# Single mutations in a nanobody against a CYTH domain-containing protein

The target is a CYTH domain-containing protein from *Paenisporosarcina*.

Target sequence, possibly one domain of the protein: MSIQKEIEFKNLLEKEEFHNLCREFGVSEHDFRMQTNTYFDTKDFQLRDAYMGFRLRVVGQRTELTLKAPGENKHTMIETTRLLSATEKDEILQNGFIMPQSYSEFQSLPEVLFAFGSLHTHRVEIPYQDGLLVLDRSDYLGKTDYEVEFEVNDYLSGQHSFNEMLSTYRIPIRKTPKKIARFMKAAQHK

Starting nanobody, numbered sequentially rather than by an antibody scheme: EVQLVESGGGLVQPGGSLTLSCAASGFTISNYFMAWYRQAPGKKRELVAGVNPGGGTFYMDSVKGRFTISRDNAKNSVYLQMNSLRAEDTAVYYCAAFRLYTPGDDYWGQGTLVTVSS

Predicted complex (target, then binder):
């Protein structure tokens, strides 16, 4: 179990912008790792309404159960992560629900959470200055989108560096909802 | 037309038993998470028990050991066996069907009244 303060900046990319960043940072298709995120909430979306997210993430042999909750500002989240065994992962995904009180970290959450969506993301992580650039291609509900994120330890320097990077590569600043919010919007048009 | 129709409610003495049934029409329950909810007068509707498409079940602590949910996909029906009934189990019981992993297509029944009284 771990608790971590996450400071990140993000920006949606056009396909050409994504490929340009890959070229500029020397990234090839073999550098990407696929991850699957399964999202859980109550049927009336109580976690979403509290600006929280609960997910099960699978990357290779590693499985993470993570609660994201609001931090001190819009770019800061508090993440609580528990590693799961393969058996726990398989049971949760087969069931399509999770009972958070089975885990000491999550006993304050509602009694049952249901799987409401899954996203597949191809991700590469690039050390950049004092942080980590993340390039994502996400596939969901017949859509593909592209995103750059910058994970940092300091808000002000991180914001400056991220905006400078966008300017250097001629990428306009774009209002960028969370991946799960983009999923829910796409599901409305199904 | 999609419907969930509950039956089997009624008046029963404390310690007694009832079996609730939920018959689905207009859709096939095989790919749905099936659940029973209840609502007592003046209280919020609460989840009681559920069963996923593969047969995995769960129960709220207040009913664990006393209630059993089951599904019969061939009969397109879901059941709730209620044993050792208590006064606090008095409520309208609702059958519900949910799709998992995809938003939409939630179905609810009209409810059946269970009264536990001496």
């Amino acid at each position: 179990m771990s608790i971590q303060k996450e400071i990140e900046f993000k920006n949606l990319l056009e396909k050409e912008e994504f490929h340009n960043l890959c070229r500029e940072f020397g990234v090839s298709e073999h550098d990407f790792r696929m991850q699957t995120n399964t999202y859980f909430d109550t049927k009336d979306f109580q976690l979403r309404d509290a600006y929280m997210g609960f997910r099960l993430r699978v990357v290779g042999q590693r499985t993470e159960l993570t609660l994201k909750a609001p931090g001190e500002n819009k770019h800061t989240m508090i993440e609580t992560t528990r590693l799961l065994s393969a058996t726990e992962k398989d049971e949760i995904l087969q069931n399509g629900f999770i009972m958070p009180q089975s885990y000491s970290e999550f006993q304050s959450l509602p009694e049952v959470l249901f799987a409401f969506g899954s996203l597949h993301t191809h991700r590469v992580e690039i050390p950049y200055q004092d942080g980590l650039l993340v390039l994502d291609r996400s596939d969901y509900l017949g859509k593909t989108d592209y995103e750059v994120e910058f994970e940092v330890n300091d808000y002000l320097s991180g914001q400056h560096s991220f905006n400078e990077m966008l300017s250097t590569y001629r990428i306009p600043i774009r209002k960028t909802p969370k991946k799960i919010a983009r999923f829910m919007k796409a599901a409305q048009h199904k | 037309e999609v419907q969930l129709v509950e039956s089997g409610g009624g008046l029963v003495q404390p310690g007694g038993s009832l079996t609730l049934s939920c018959a689905a029409s207009g859709f096939t329950i095989s790919n749905y998470f099936m659940a029973w909810y209840r609502q007592a007068p003046g209280k919020k509707r609460e989840l009681v028990a559920g069963v996923n498409p593969g047969g995995g079940t769960f129960y709220m602590d207040s009913v664990k050991g006393r209630f059993t949910i089951s599904r019969d996909n061939a009969k397109n029906s879901v059941y709730l066996q209620m044993n050792s009934l208590r006064a606090e189990d008095t409520a309208v019981y609702y059958c519900a069907a949910f799709r998992l992993y995809t938003p939409g297509d939630d179905y609810w029944g009209q409810g059946t009244l269970v009264t536990v009284s001496s």

All structures and binding outcomes described here are computational predictions, not measurements.

## 1. L100P

Leu100, in the binder's CDR3, rests against Gly96 and Phe114 of the target. Variant L100P shows a loss of predicted affinity, so the starting design remains the incumbent, the best design so far.

The variant has no reliable placement on the target. Proline probably lacks leucine's nonpolar reach, and its ring may constrain the loop backbone unfavorably.

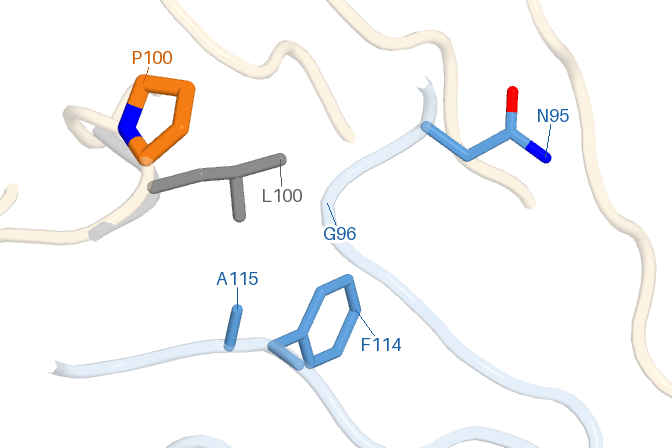
L100P near target Gly96 and Phe114, with the old side chain in gray, the new one in orange and target residues in blue. Dashes in these pictures mark polar contacts in a single prediction; some don't hold up in repeat predictions, and the text doesn't count them.

## 2. F98Q

F98Q puts glutamine in place of CDR3 residue Phe98, which lies against target Lys43. The binder's predicted hold becomes much looser, and the mutation is discarded.

The modelled complex is too uncertain to interpret. A ring offers a broad surface to the hydrocarbon part of a lysine, and a flexible, polar amide is likely a poor substitute.

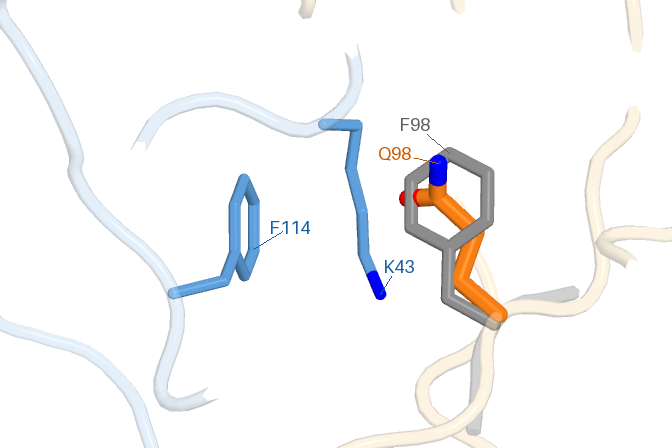
F98Q beside target Lys43 and Phe114.

## 3. Y101H

Tyr101 of CDR3 touches target Thr38, Gly96 and Ala115. It also hydrogen-bonds to the backbone of target Leu93 and shares a main-chain hydrogen bond with Ala115. With Y101H, the modelled association seems to deteriorate sharply, and tyrosine stays.

No dependable binding geometry emerges. The smaller, more polar histidine ring may fill this site poorly while costing more to remove from water.

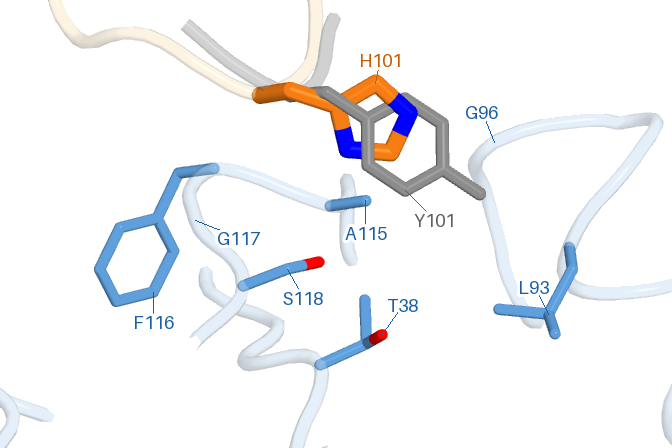
Y101H among target Thr38, Leu93, Gly96 and Ala115.

## 4. T102W

Thr102 of CDR3 only grazes target Phe116. T102W yields a binder that is predicted to grip far less firmly than the incumbent, and it is set aside.

The new contacts cannot be assigned with confidence. Light contact need not imply spare room, and the bulky indole may crowd the target or distort the loop.

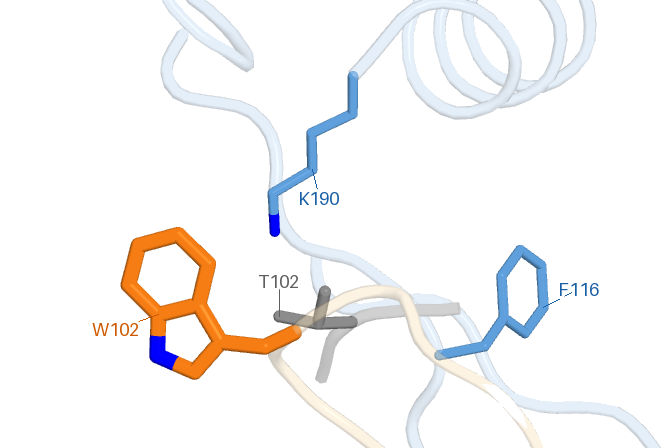
T102W, overlaid on the earlier design's pose, with target Phe116 and Lys190.

## 5. F98S

F98S replaces the binder's Phe98, the ring against target Lys43, with serine. The model reports severely impaired binding, leaving the incumbent unchanged.

As with glutamine, the bound arrangement is unresolved. Two polar residues of different lengths fare similarly, which suggests that the loss of the broad nonpolar surface is responsible.

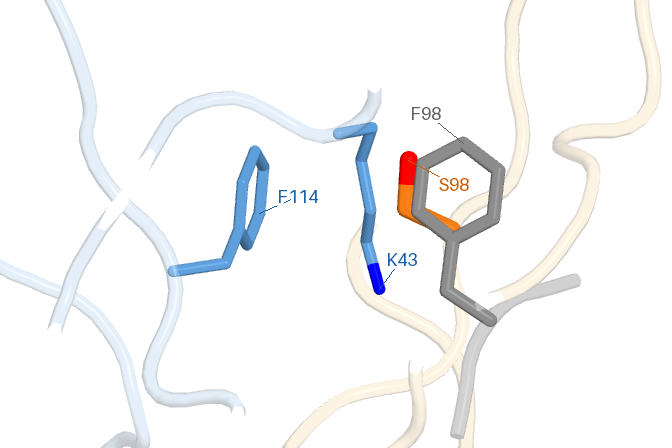
F98S beside target Lys43 and Phe114.

## 6. F98W

F98W exchanges the same binder residue, whose partner is target Lys43, for tryptophan. Relative to the incumbent, it greatly strengthens the predicted association, and this variant becomes the new incumbent.

Trp98 keeps the contact with Lys43 and also reaches target Phe114. The fused rings probably bridge the two residues where a single ring falls short.

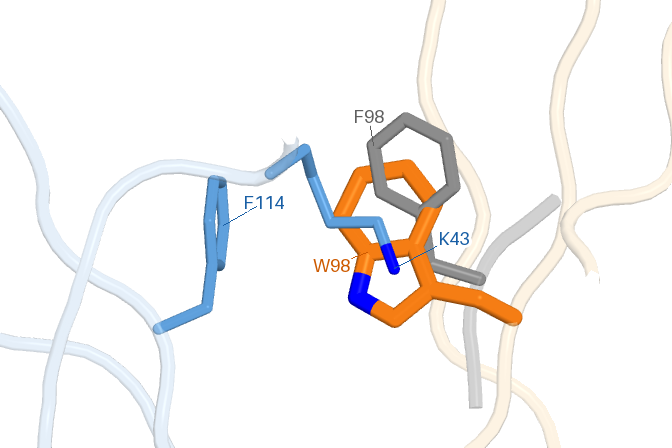
F98W beside target Lys43 and Phe114.

## 7. D106W

Asp106 of CDR3 forms a salt bridge with target Lys43. Variant D106W shows a large loss of predicted affinity, so aspartate is retained.

The model cannot place this variant convincingly. Tryptophan has no negative charge to pair with the lysine and is much bulkier, and either difference could account for the loss.

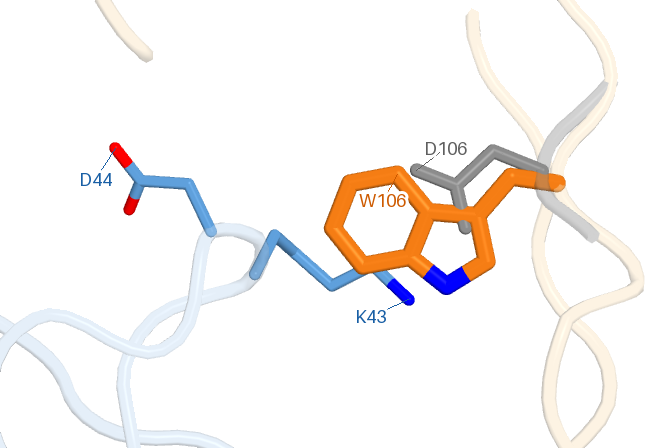
D106W, overlaid on the earlier design's pose, with target Lys43 and Asp44.

## 8. W98Y

W98Y substitutes tyrosine for the binder's Trp98, which spans target Lys43 and Phe114. The computed hold on the target is much looser, and the incumbent stands.

There is no trustworthy structure to inspect, but aromatic character alone appears insufficient to match tryptophan. Tyrosine's hydroxyl presumably cannot replace the surface of a second ring.

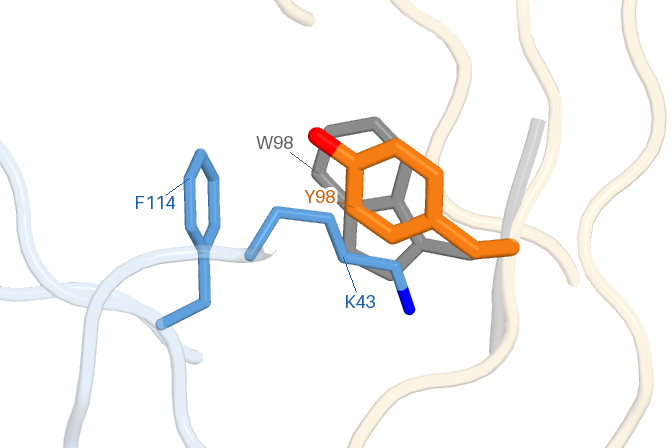
W98Y beside target Lys43 and Phe114.

## 9. G56A

Gly56, in CDR2, makes only marginal contact with target Phe97. With G56A, the modelled association seems to improve, and the incumbent now carries both F98W and G56A.

The new methyl group sits against Phe97. Elsewhere, binder Leu100 loses contact with target Phe114, and binder Tyr101 with target Gly96. The added nonpolar contact, perhaps helped by a less flexible backbone, apparently outweighs these losses.

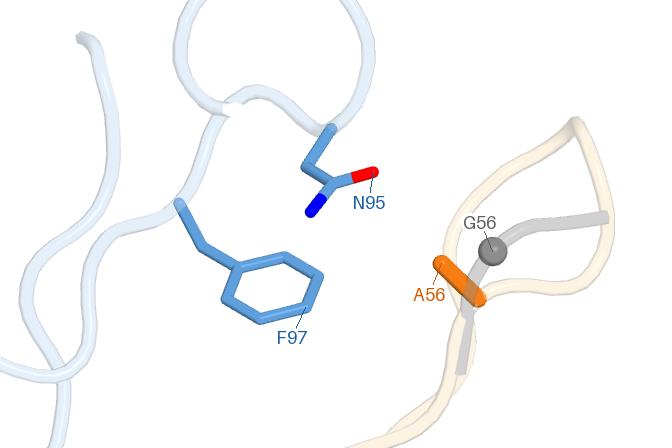
G56A near target Asn95 and Phe97.

## 10. W98I

W98I introduces isoleucine where the binder's Trp98 meets target Lys43 and Phe114. The resulting binder is expected to grip far less firmly than the incumbent, so tryptophan is kept.

Its position on the target is uncertain. Isoleucine is nonpolar but short and branched, which suggests that this site needs a wide, flat surface as well as hydrophobicity.

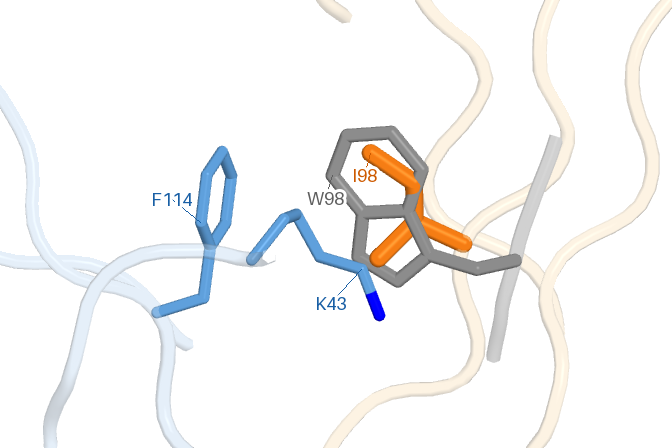
W98I beside target Lys43 and Phe114.

## 11. Y101F

In the current incumbent, Tyr101 contacts target Thr38, Ala115 and Gly117 and keeps its main-chain bond to Ala115. For Y101F, which removes the hydroxyl, the model reports essentially unaltered binding. The incumbent keeps its tyrosine.

Phe101 touches target Thr38, Leu93, Gly96 and Ala115, with the main-chain bond intact. Together with the histidine result, this implies that the six-membered ring matters more than the hydroxyl.

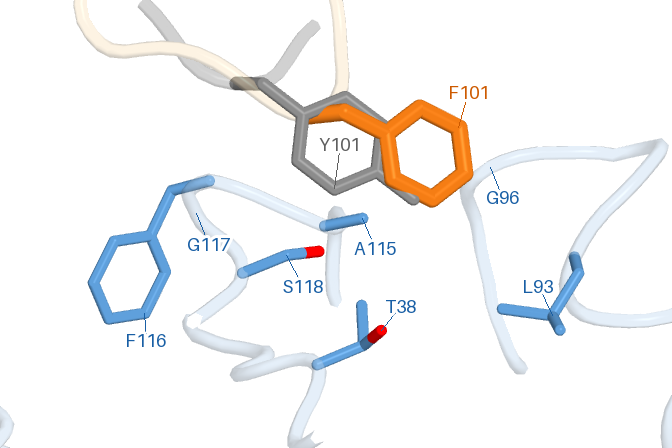
Y101F among target Thr38, Leu93, Gly96, Ala115 and Gly117.

## 12. P103I

Pro103 of CDR3 lies against the helical target residues Phe183, Met184 and Ala187. Relative to the incumbent, P103I strengthens the predicted association and is carried forward with F98W and G56A.

Ile103 preserves those contacts and extends to target Phe45 and Phe116. Binder Thr102 gains a main-chain hydrogen bond with Phe116, while binder Leu100 and Tyr101 recover their contacts with target Phe114 and Gly96, respectively. Isoleucine probably fills this hydrophobic pocket more fully, and removing proline's constraint may let the loop settle.

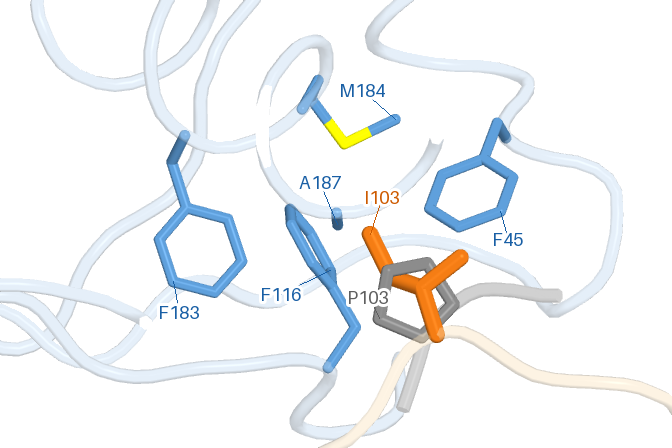
P103I with target Phe45, Phe116, Phe183, Met184 and Ala187.

## 13. Y101F in the Ile103 background

Binder Tyr101 now touches target Thr38, Gly96 and Ala115, with hydrogen bonds to the backbones of Leu93 and Ala115. Variant Y101F shows approximate parity in predicted affinity and is not adopted.

Phe101 keeps the contacts and the Ala115 bond, and it rests against Leu93 without bonding to it. The hydrogen bond to Leu93 therefore seems to contribute little overall, perhaps because the hydroxyl must give up water to form it.

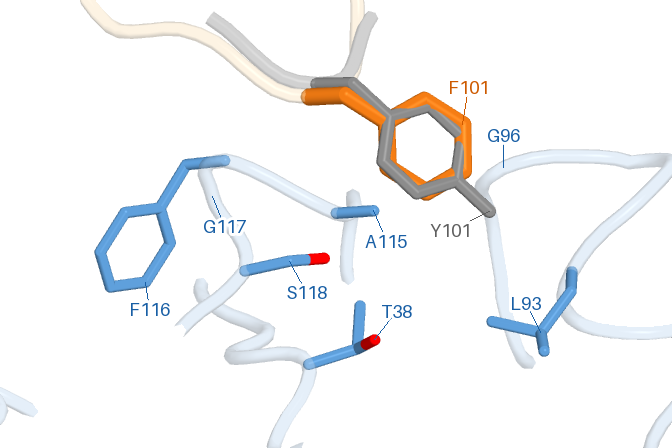
Y101F among target Thr38, Leu93, Gly96 and Ala115.

## 14. I103Q

I103Q places glutamine where the binder's Ile103 meets target Phe45, Phe116, Phe183, Met184 and Ala187. The predicted hold is looser, and isoleucine remains.

Gln103 touches only Ala187. The main-chain bond between binder Thr102 and target Phe116 disappears, as does the contact between binder Asp106 and target Lys43. A polar amide likely suits this pocket poorly, with consequences along the loop.

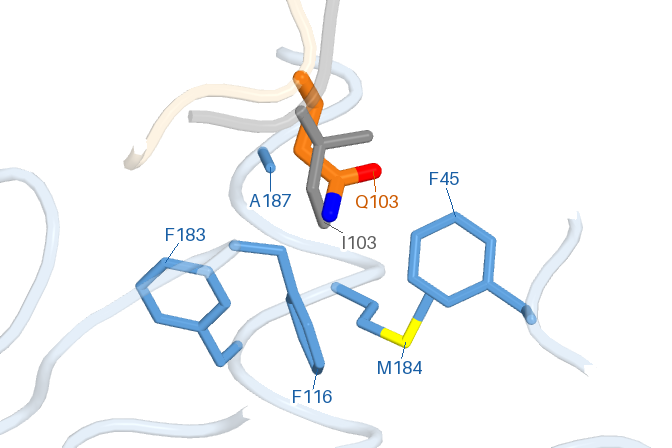
I103Q with target Phe45, Phe116, Phe183, Met184 and Ala187.

## 15. F58V

Phe58 of CDR2 contacts target Phe97, Met99, Val112 and Phe114. With F58V, the computed association seems to improve, and the variant replaces the incumbent.

Val58 retains Phe97, Met99 and Val112 but no longer reaches Phe114, so the contacts do not explain the gain. A compact side chain may simply fit with less strain.

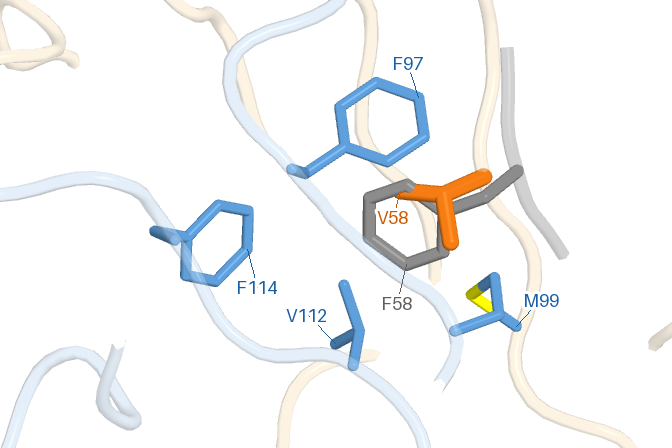
F58V near target Phe97, Met99, Val112 and Phe114.

## What the target wants from a binder

The best design overall combines G56A, F58V, F98W and P103I. It is predicted to bind far better than the starting nanobody, and its interface is modelled with confidence.

Final sequence: EVQLVESGGGLVQPGGSLTLSCAASGFTISNYFMAWYRQAPGKKRELVAGVNPGGATVYMDSVKGRFTISRDNAKNSVYLQMNSLRAEDTAVYYCAAWRLYTIGDDYWGQGTLVTVSS

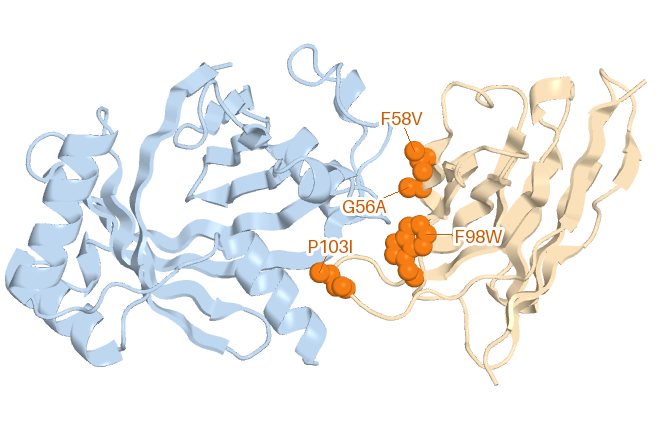
The whole final complex, with the target in pale blue, the binder in pale orange and the side chains that differ from the start as orange spheres.

The predictions favor a largely hydrophobic interface carried by CDR3. Binder position 98 does best with tryptophan, which spans target Lys43 and Phe114. Position 100 favors leucine over proline, and position 101 accepts tyrosine or phenylalanine. At position 103, the branched, nonpolar isoleucine suits the pocket around target Phe45, Phe116 and Phe183. Main-chain hydrogen bonds join binder residues 101 and 102 to target Ala115 and Phe116. Aspartate is preferred to tryptophan at position 106, although in the final model it touches target Lys43 without the earlier salt bridge.

In CDR2, the predictions favor small nonpolar side chains, Ala56 and Val58, against target Phe97. Other binder contacts remain untested by mutation: Phe33 and Leu47 touch target Phe114, Asn52 bonds to the backbone of target Asn95, and Met60 and Asp61 meet target Glu111, the aspartate despite its like charge.

The substitutions to avoid, according to the predictions, are smaller or polar residues at binder position 98, proline at 100, histidine at 101, glutamine at 103, and tryptophan at 102 or 106. Added bulk appears useful only where the target offers a matching surface to cover.